Biochemist: The target is an ECF-subfamily RNA polymerase sigma-70 factor from Pedobacter, with the sequence MKSDKHKSSDLELLLSLKKGNKTAYAEIYERYWSLLLQHAIGMLQDEDIAQDVVQDIFQMLWEKHPVLNIHTSLSSFLYTAVRYRILDQFKRSKIEDRFLSTLLTEMECAVTSTDDAIAEKEFARKMEYGLSKLPPKMRRVFELSRIHEYSYREISEEMNLSDNTVKRQISNALKIMRESVKKGYLFFCY

The starting minibinder is SSLKTFIIYKILLFLIIVDGLPSPKQREFRREARELIKELRKAKNREEIKEIVKKFKEAYEKFRQ

The two are predicted to dock like this:
Amino acid sequence: MKSDKHKSSDLELLLSLKKGNKTAYAEIYERYWSLLLQHAIGMLQDEDIAQDVVQDIFQMLWEKHPVLNIHTSLSSFLYTAVRYRILDQFKRSKIEDRFLSTLLTEMECAVTSTDDAIAEKEFARKMEYGLSKLPPKMRRVFELSRIHEYSYREISEEMNLSDNTVKRQISNALKIMRESVKKGYLFFCY
Amino acid sequence: SSLKTFIIYKILLFLIIVDGLPSPKQREFRREARELIKELRKAKNREEIKEIVKKFKEAYEKFRQ
């Protein structure tokens, strides 16, 4: 509880950051990381996604500090930035829900139609297109996990990778696959 | 067999997209979908496939709520 150490004010840190001071950035990070993370966890109920959100905010802060105009307090700016990034995350979820409803409709149409859709070949091609965007090792990890339903431990043993490496590879692959396959599917479904 | 393969691939794509959504119901939905893929692989005719797609629609509707 006892601390008699003087710390720079948020205003002083912000002014130093605008001058490119890396120590000011590190101090802002140390001061706010855990607070913003706990806030994001409370909103998202998902610690991994919350970490990504907060990391994105600090990456933005560093990349944009030369041109950043903060008209409110540093605290208000950071919490507002987290809130907007979380709302953007929810907006993406609604877009993906519409896409999923389209996929469901296509399945229903296929089972009630007497015409075989040529779409099976086009879908297999779109799936392969997405897989082709993955580096070879990442593709193998993804295929084992999502197509062949291996556990992370089974993948670790099969490929001689740590559990953390498998998790990271799958997370990265899913980001690439969602965007690549979704784009290809939307452009070729009409 | 072509219809069966088509539906299996659609469900797999569905699961790829769902993996990225923040939802507490995601794991239950994925589990149900994987069980339906297993049933689908055993399906013998269009009527069985149609019933499995109906169950998949019901599982998705629970996931959305």

Structural biologist: The structures and binding effects we discuss are all computed predictions, not experimental measurements.

Biochemist: Take I16Y, in the binder's first helix. The starting design can't be placed reliably on the target, so Ile16 has no known partners. Would this change hurt its grip?

Structural biologist: No, predicted binding holds steady. The placement remains uncertain, so we keep the starting design as the template, the best design so far.

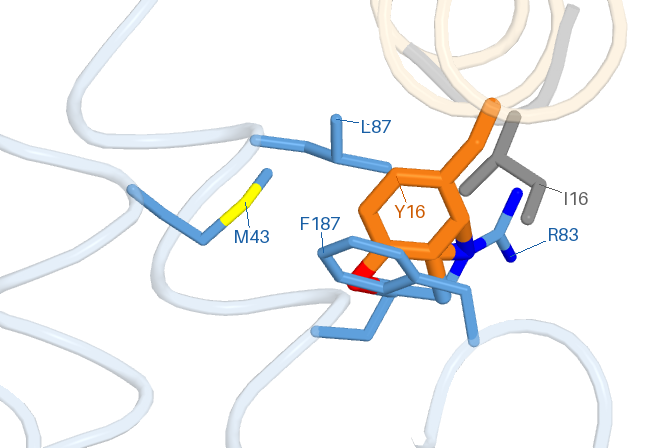
I16Y near target Met43, Arg83, Leu87 and Phe187, with the old binder laid onto the new pose, the old side chain gray, the new one orange and target residues blue. Only one of the repeated predictions is pictured each time, with dashes for its possible hydrogen bonds; the text counts only contacts that most of the models share.

Biochemist: Is K10R, in the same unplaced helix, a neutral change?

Structural biologist: Yes, it's predicted to be neutral. Exchanging one positive side chain for another doesn't settle the binder, and the template stays.

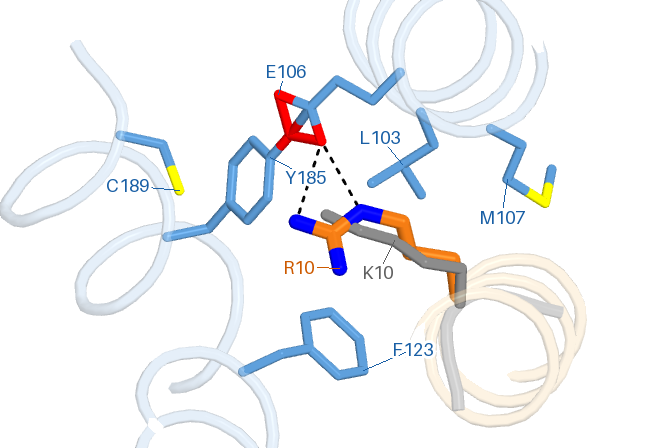
K10R with target Leu103, Glu106, Met107 and Phe123.

Biochemist: Any penalty from Y60W? The binder's Tyr60, in the third helix, also lacks dependable contacts.

Structural biologist: None is predicted, and no bonus either. The larger ring leaves the pose unresolved, so we drop it.

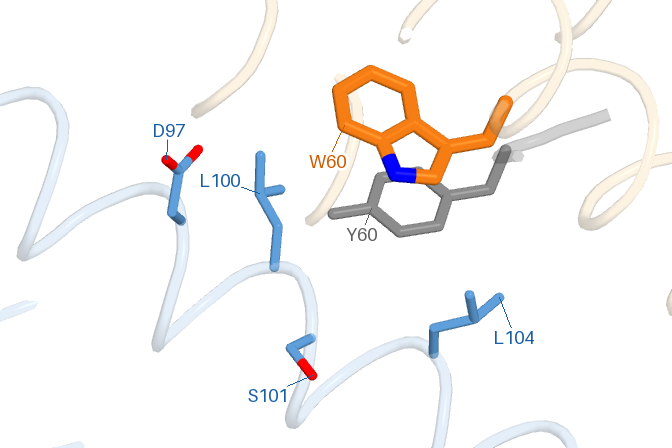
Y60W with target Asp97, Leu100, Ser101 and Leu104.

Biochemist: What would you expect from S2D, Y9E and F14Y together, all first-helix positions without established partners?

Structural biologist: Expect weaker binding, so we discard them. Added acids and a more polar helix may suit the target poorly, but there's still no trustworthy pose to explain it.

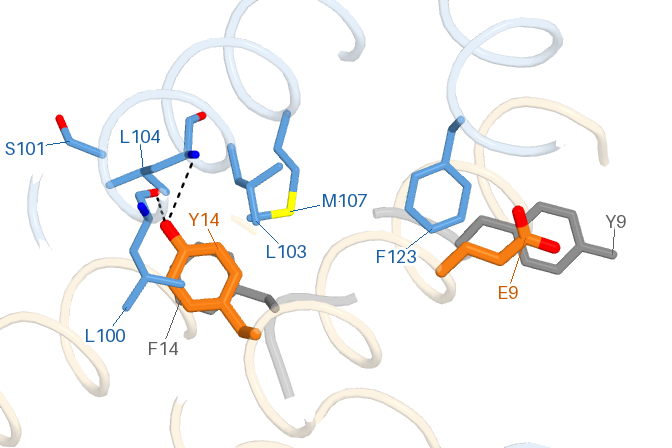
F14Y and Y9E with target Leu100, Leu103, Leu104, Met107 and Phe123.

Biochemist: How does Q26K affect recognition? The binder's Gln26 is in the second helix, again with no assignable contacts.

Structural biologist: Predicted recognition improves, and this becomes the template. The binder now has a credible placement, with its Lys26 forming a salt bridge to the target's Asp46. Glutamine is uncharged, so the new attraction to that acidic loop residue plausibly helps fix the orientation.

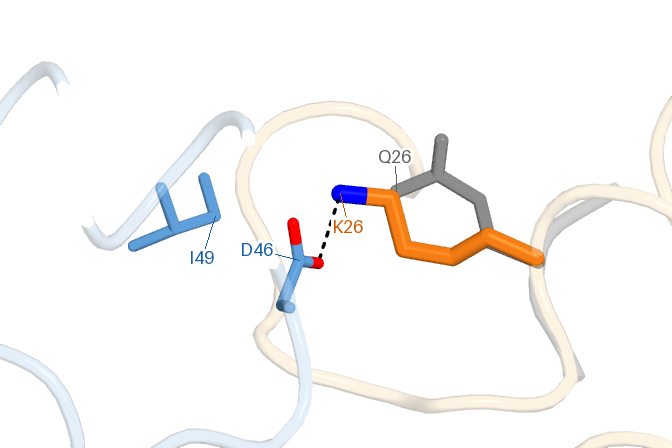
Q26K with target Asp46 and Ile49.

Biochemist: Next are R46K, K50R and Q65R. In the binder's third helix, Arg46 hydrogen-bonds to the target backbone at Ala110, Val111 and Ser113, and Lys50 rests against the target's Val111. The binder's terminal Gln65 has no lasting contact. Does this combination favour binding?

Structural biologist: It neither favours nor disfavours it in the prediction, so the template stands. The new Lys46 keeps only the Ser113 hydrogen bond, while Arg50 picks up the one to Val111, perhaps compensating. Arg65 stays free, and the binder's Leu3 and Val53 lose touch with Val111.

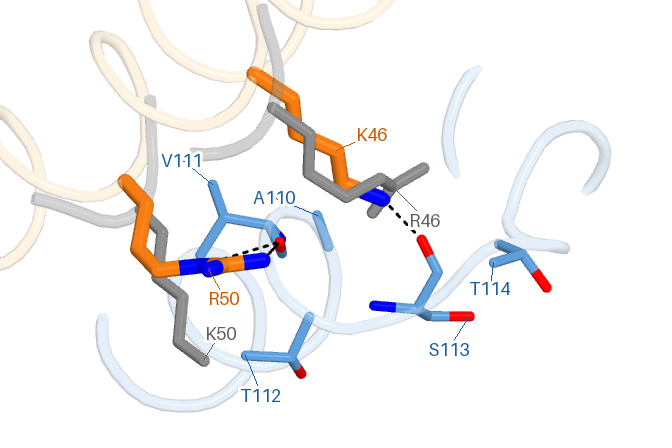
R46K and K50R with target Ala110, Val111, Thr112 and Ser113.

Biochemist: Now S2P, L21M and R34Q. The binder's Ser2 grazes the target's Glu120, its loop residue Leu21 lies against the target's Ser93 and Glu96, and its second-helix Arg34 sits near the target's Arg146. Would this variant hurt its grip?

Structural biologist: No, it's predicted to improve it, and all three changes carry forward. Pro2 meets the target's Lys121, and Met21 extends its reach to the target's Asp97 and Leu100. Gln34 hydrogen-bonds to the target backbone at Ser145 and touches Glu149. The binder's Tyr9 also gains a hydrogen bond to the target's Glu128. Relieving repulsion between the arginines may help, but we can't separate the contributions.

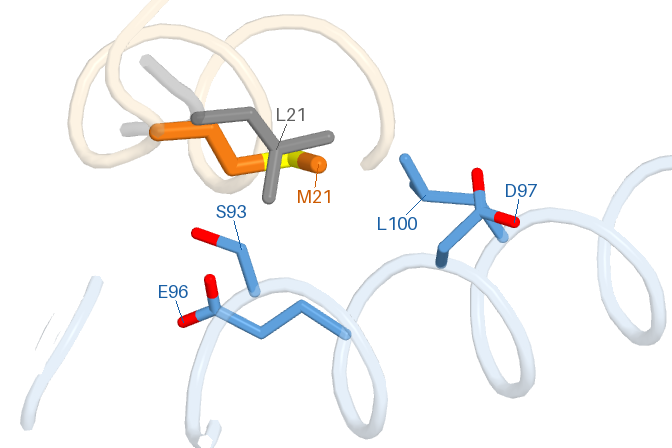
L21M with target Ser93, Glu96, Asp97 and Leu100.

Biochemist: Is F56V neutral? The binder's Phe56, in the third helix, presses against the target's Met107.

Structural biologist: No, it's predicted to be detrimental, so phenylalanine stays. Valine only skims the target's Leu104 and Met107, and is probably too short to cover this hydrophobic patch.

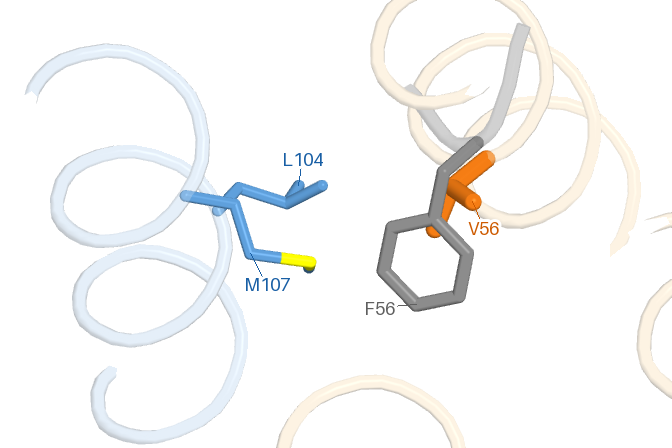
F56V with target Leu104 and Met107.

Biochemist: Any penalty from Y60F? The binder's Tyr60 now hydrogen-bonds to the side chain and backbone of the target's Asp97 and leans on its Leu100.

Structural biologist: The predictions show none, and no gain, so we keep tyrosine. Phenylalanine loses the hydrogen bonds but retains Leu100. The hydroxyl apparently adds little, perhaps because water can satisfy the same groups.

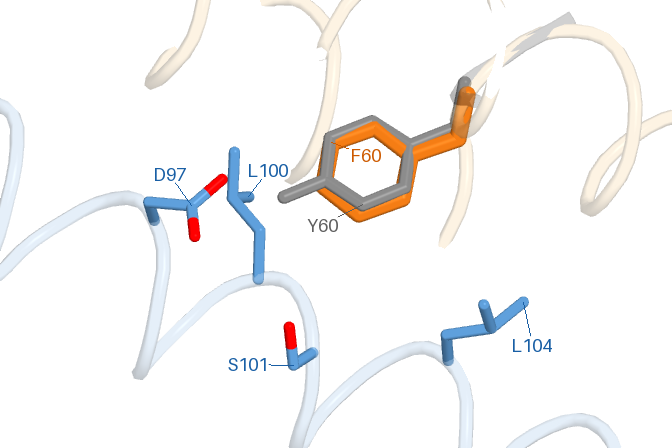
Y60F with target Asp97, Leu100, Ser101 and Leu104.

Biochemist: Consider L3I, Q34R and R46K. The binder's Leu3 contacts the target's Ala110 and Glu120, its Gln34 bonds to the target backbone at Ser145, and its Arg46 does so at Ala110 and Ser113. What would you expect?

Structural biologist: Expect weaker binding, and no new template. Ile3 trades the target's Glu120 for Val111 and Asp116, and Lys46 loses the Ala110 bond. Arg34 gains a salt bridge to the target's Glu149 but again faces Arg146. The binder's Tyr9 also loses the target's Ala124, Met127 and Glu128. Any of these could contribute.

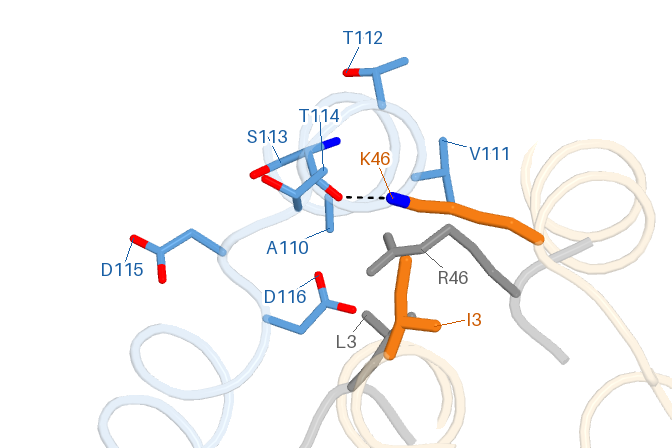
R46K and L3I with target Ala110, Val111, Ser113 and Asp116.

Biochemist: What does F6S do to recognition? The binder's Phe6, in the first helix, lies against the target's Ala110, Glu120 and Phe123.

Structural biologist: Recognition improves in the prediction, giving us a new template. Ser6 hydrogen-bonds to Glu120, and the binder's Lys10 switches its salt bridge from the target's Glu106 to Glu120. The binder's Tyr9 also reaches the target's Leu131. A small polar side chain probably suits that carboxylate better than a bulky ring, and may leave room for the lysine.

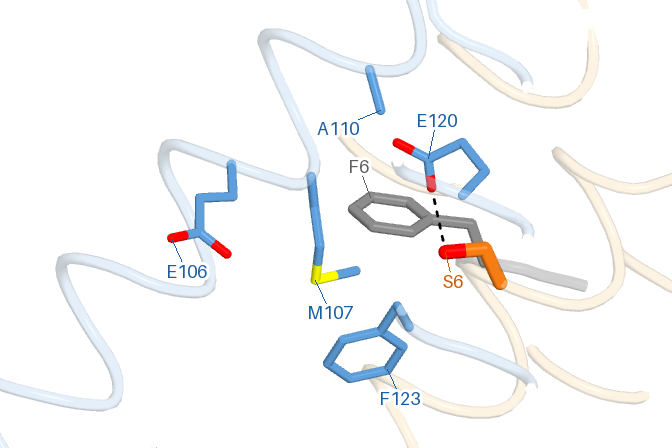
F6S with target Glu106, Ala110, Glu120 and Phe123.

Biochemist: Does I16M favour or disfavour binding? The binder's Ile16 nestles among the target's Phe142, Met177 and Arg178.

Structural biologist: It strongly disfavours predicted binding, so isoleucine stays. Methionine reaches the target's Met127 and Leu174, but the binder's Leu12 loses Met127, and its Tyr9 loses packing against the target's Glu128 and Leu131. The longer chain may disturb how the helix seats. Tyrosine's earlier neutrality says little, since that binder had no settled pose to disturb.

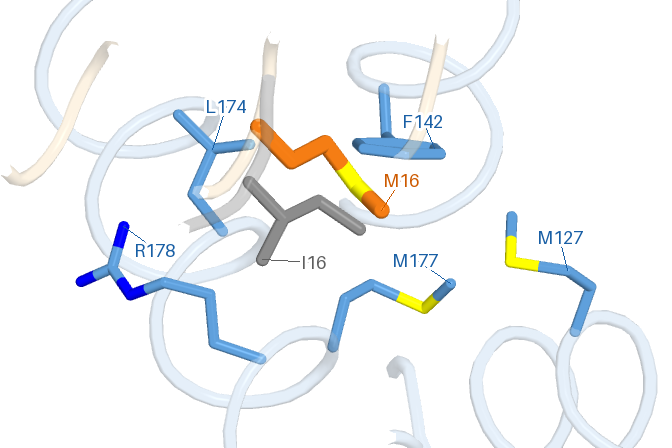
I16M with target Met127, Phe142, Leu174, Met177 and Arg178.

Biochemist: Now K10Y, K26R and Y60W. The binder's Lys10 pairs with the target's Glu120 and lies along Leu103, Met107 and Phe123. Its Lys26 pairs with the target's Asp46, and its Tyr60 contacts the target's Asp97 and Leu100. Would this variant hurt its grip?

Structural biologist: Yes, it's predicted to weaken binding, so we leave it. Arg26 bridges the target's Asp46 and Asp48, and Trp60 trades Asp97 for Leu104. Tyr10 keeps the hydrophobic contacts but has no salt bridge, and the binder's Ser6 and Tyr9 lose their hydrogen bonds. I suspect the lost pairing with Glu120, though no change is isolated.

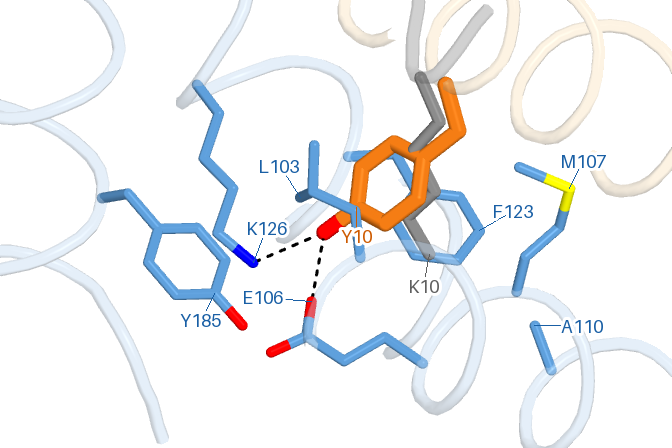
K10Y with target Leu103, Glu106, Met107 and Phe123.

Biochemist: Is P2N neutral? The binder's Pro2 touches the target's Lys121.

Structural biologist: Yes, predicted binding is about the same, and the template stays. Asparagine only brushes the target's Glu120 and Lys121, suggesting this helix tip carries little of the interface.

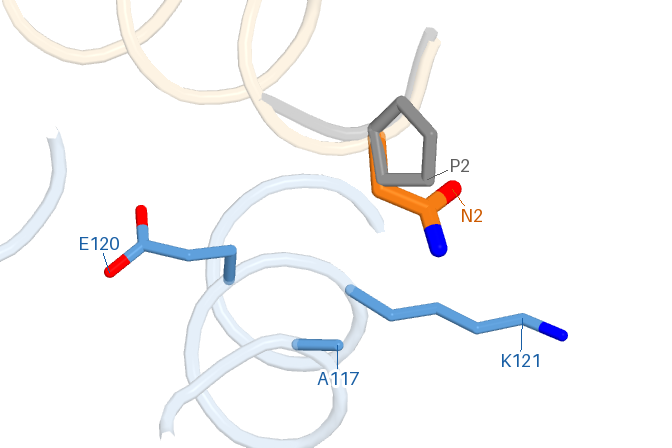
P2N with target Ala117, Glu120 and Lys121.

Biochemist: Any penalty from M21R? The binder's Met21 rests against the target's Ser93 and Glu96.

Structural biologist: Yes, a large predicted penalty, so we keep methionine. The pose shifts, with Arg21 pairing with the target's Asp52 but also approaching its positive Arg85. The binder's Tyr9 loses the target's Glu128 and Leu131. The new salt bridge seems poor compensation for unseating the binder.

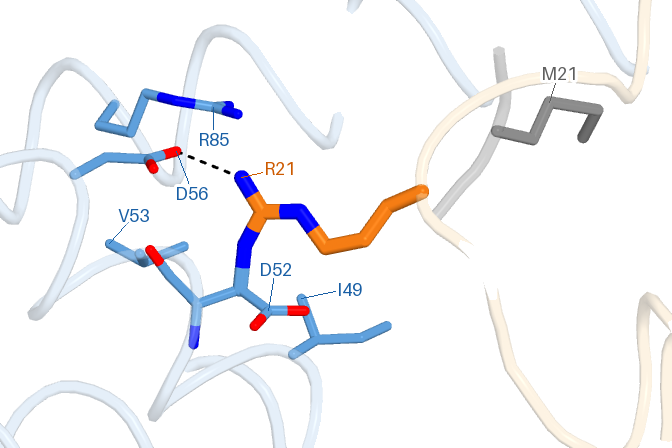
M21R with target Ile49, Asp52, Asp56 and Arg85, the old binder laid onto the new pose.

Biochemist: Take L13V, P22Q and R64M. The binder's Leu13 sits among the target's Phe99, Leu103, Phe123 and Phe187. Its loop residue Pro22 touches the target's Leu44 and Phe90, and its Arg64 forms a salt bridge to the target's Asp97. What would you expect?

Structural biologist: Expect roughly unchanged binding, so the template remains. Val13 keeps Phe99 and Leu103 and finds the target's Met127 and Val181. Gln22 makes only glancing contact with the target's Asp52, as Met64 does with Asp97, and the binder's Met21 loses its partners. The contacts don't explain why this costs so little.

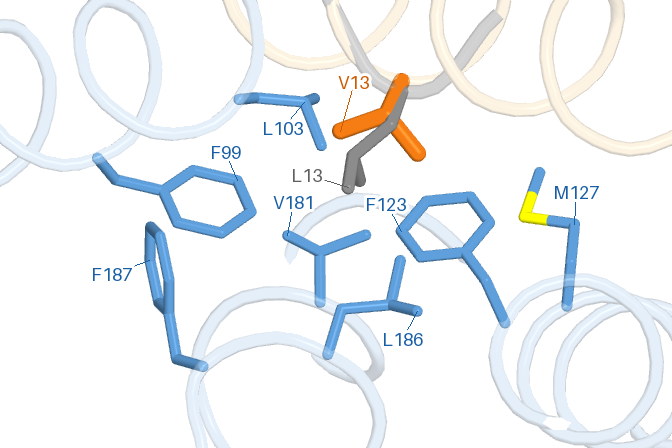
L13V with target Phe99, Leu103, Phe123, Met127 and Val181.

Biochemist: How do L12F, L13Q and R41K affect recognition? The binder's Leu12 touches the target's Met127, Phe142, Arg146 and Ile147, and its Leu13 fills that aromatic pocket. Its second-helix Arg41 hydrogen-bonds to the target's His148 and Ile147 backbone.

Structural biologist: Predicted recognition suffers badly, and the binder can no longer be placed reliably, so we discard these. Phenylalanine may crowd its site, glutamine would put an amide among hydrophobic groups, and lysine offers fewer hydrogen bonds. We can't single out a cause.

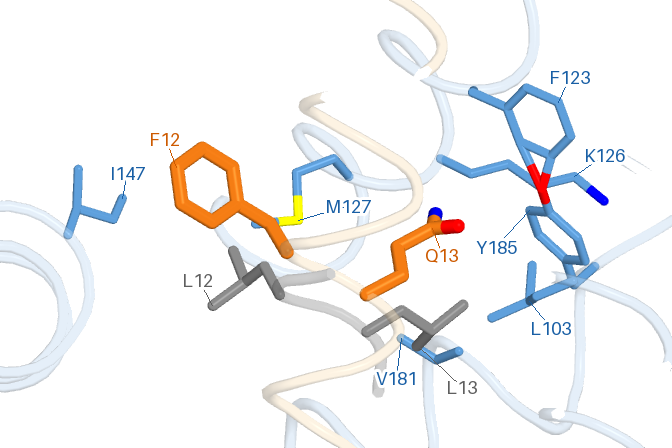
L13Q and L12F with target Leu103, Phe123, Met127 and Ile147.

Biochemist: Which design comes out best overall?

Structural biologist: The one carrying S2P, F6S, L21M, Q26K and R34Q, with a confidently modelled interface and far better predicted binding than the start. Its sequence is SPLKTSIIYKILLFLIIVDGMPSPKKREFRREAQELIKELRKAKNREEIKEIVKKFKEAYEKFRQ

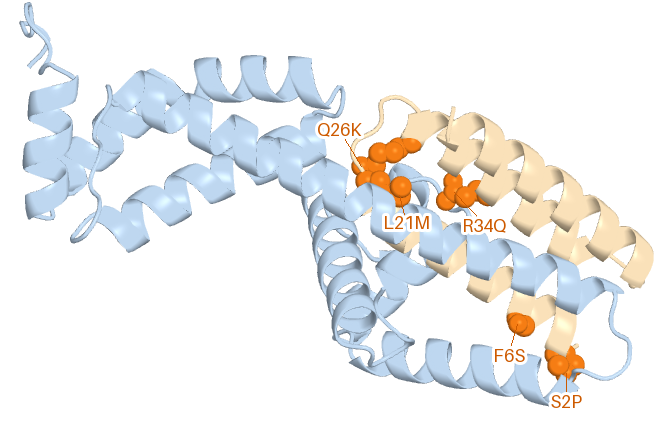
The final complex, with the target pale blue, the binder pale orange and side chains that differ from the start as orange spheres.

Biochemist: So what does this target want from a binder?

Structural biologist: The predictions favour a largely hydrophobic first helix, with the binder's Leu12, Leu13, Phe14, Ile16 and Ile17 against the target surface that includes Phe99, Leu103, Phe123, Met127 and Phe142. The binder's Tyr9 seems to reflect good seating, since its contacts erode in several weaker variants. The third helix benefits from a large hydrophobic side chain at 56, covering the target's Leu104 and Met107.

Around that core, the predictions favour lysine at binder position 26 for the target's Asp46, and serine at 6 beside Lys10 for its Glu120. Neutral glutamine at 34, near the target's Arg146, looks preferable, though it never changes alone. Binder position 2 and the Tyr60 hydroxyl appear dispensable as contacts.

They argue against methionine at binder position 16, arginine at 21, shrinking 56 to valine and, less certainly, extra bulk at 12 or polarity at 13. New contacts appear to help only when the rest of the binder stays well seated.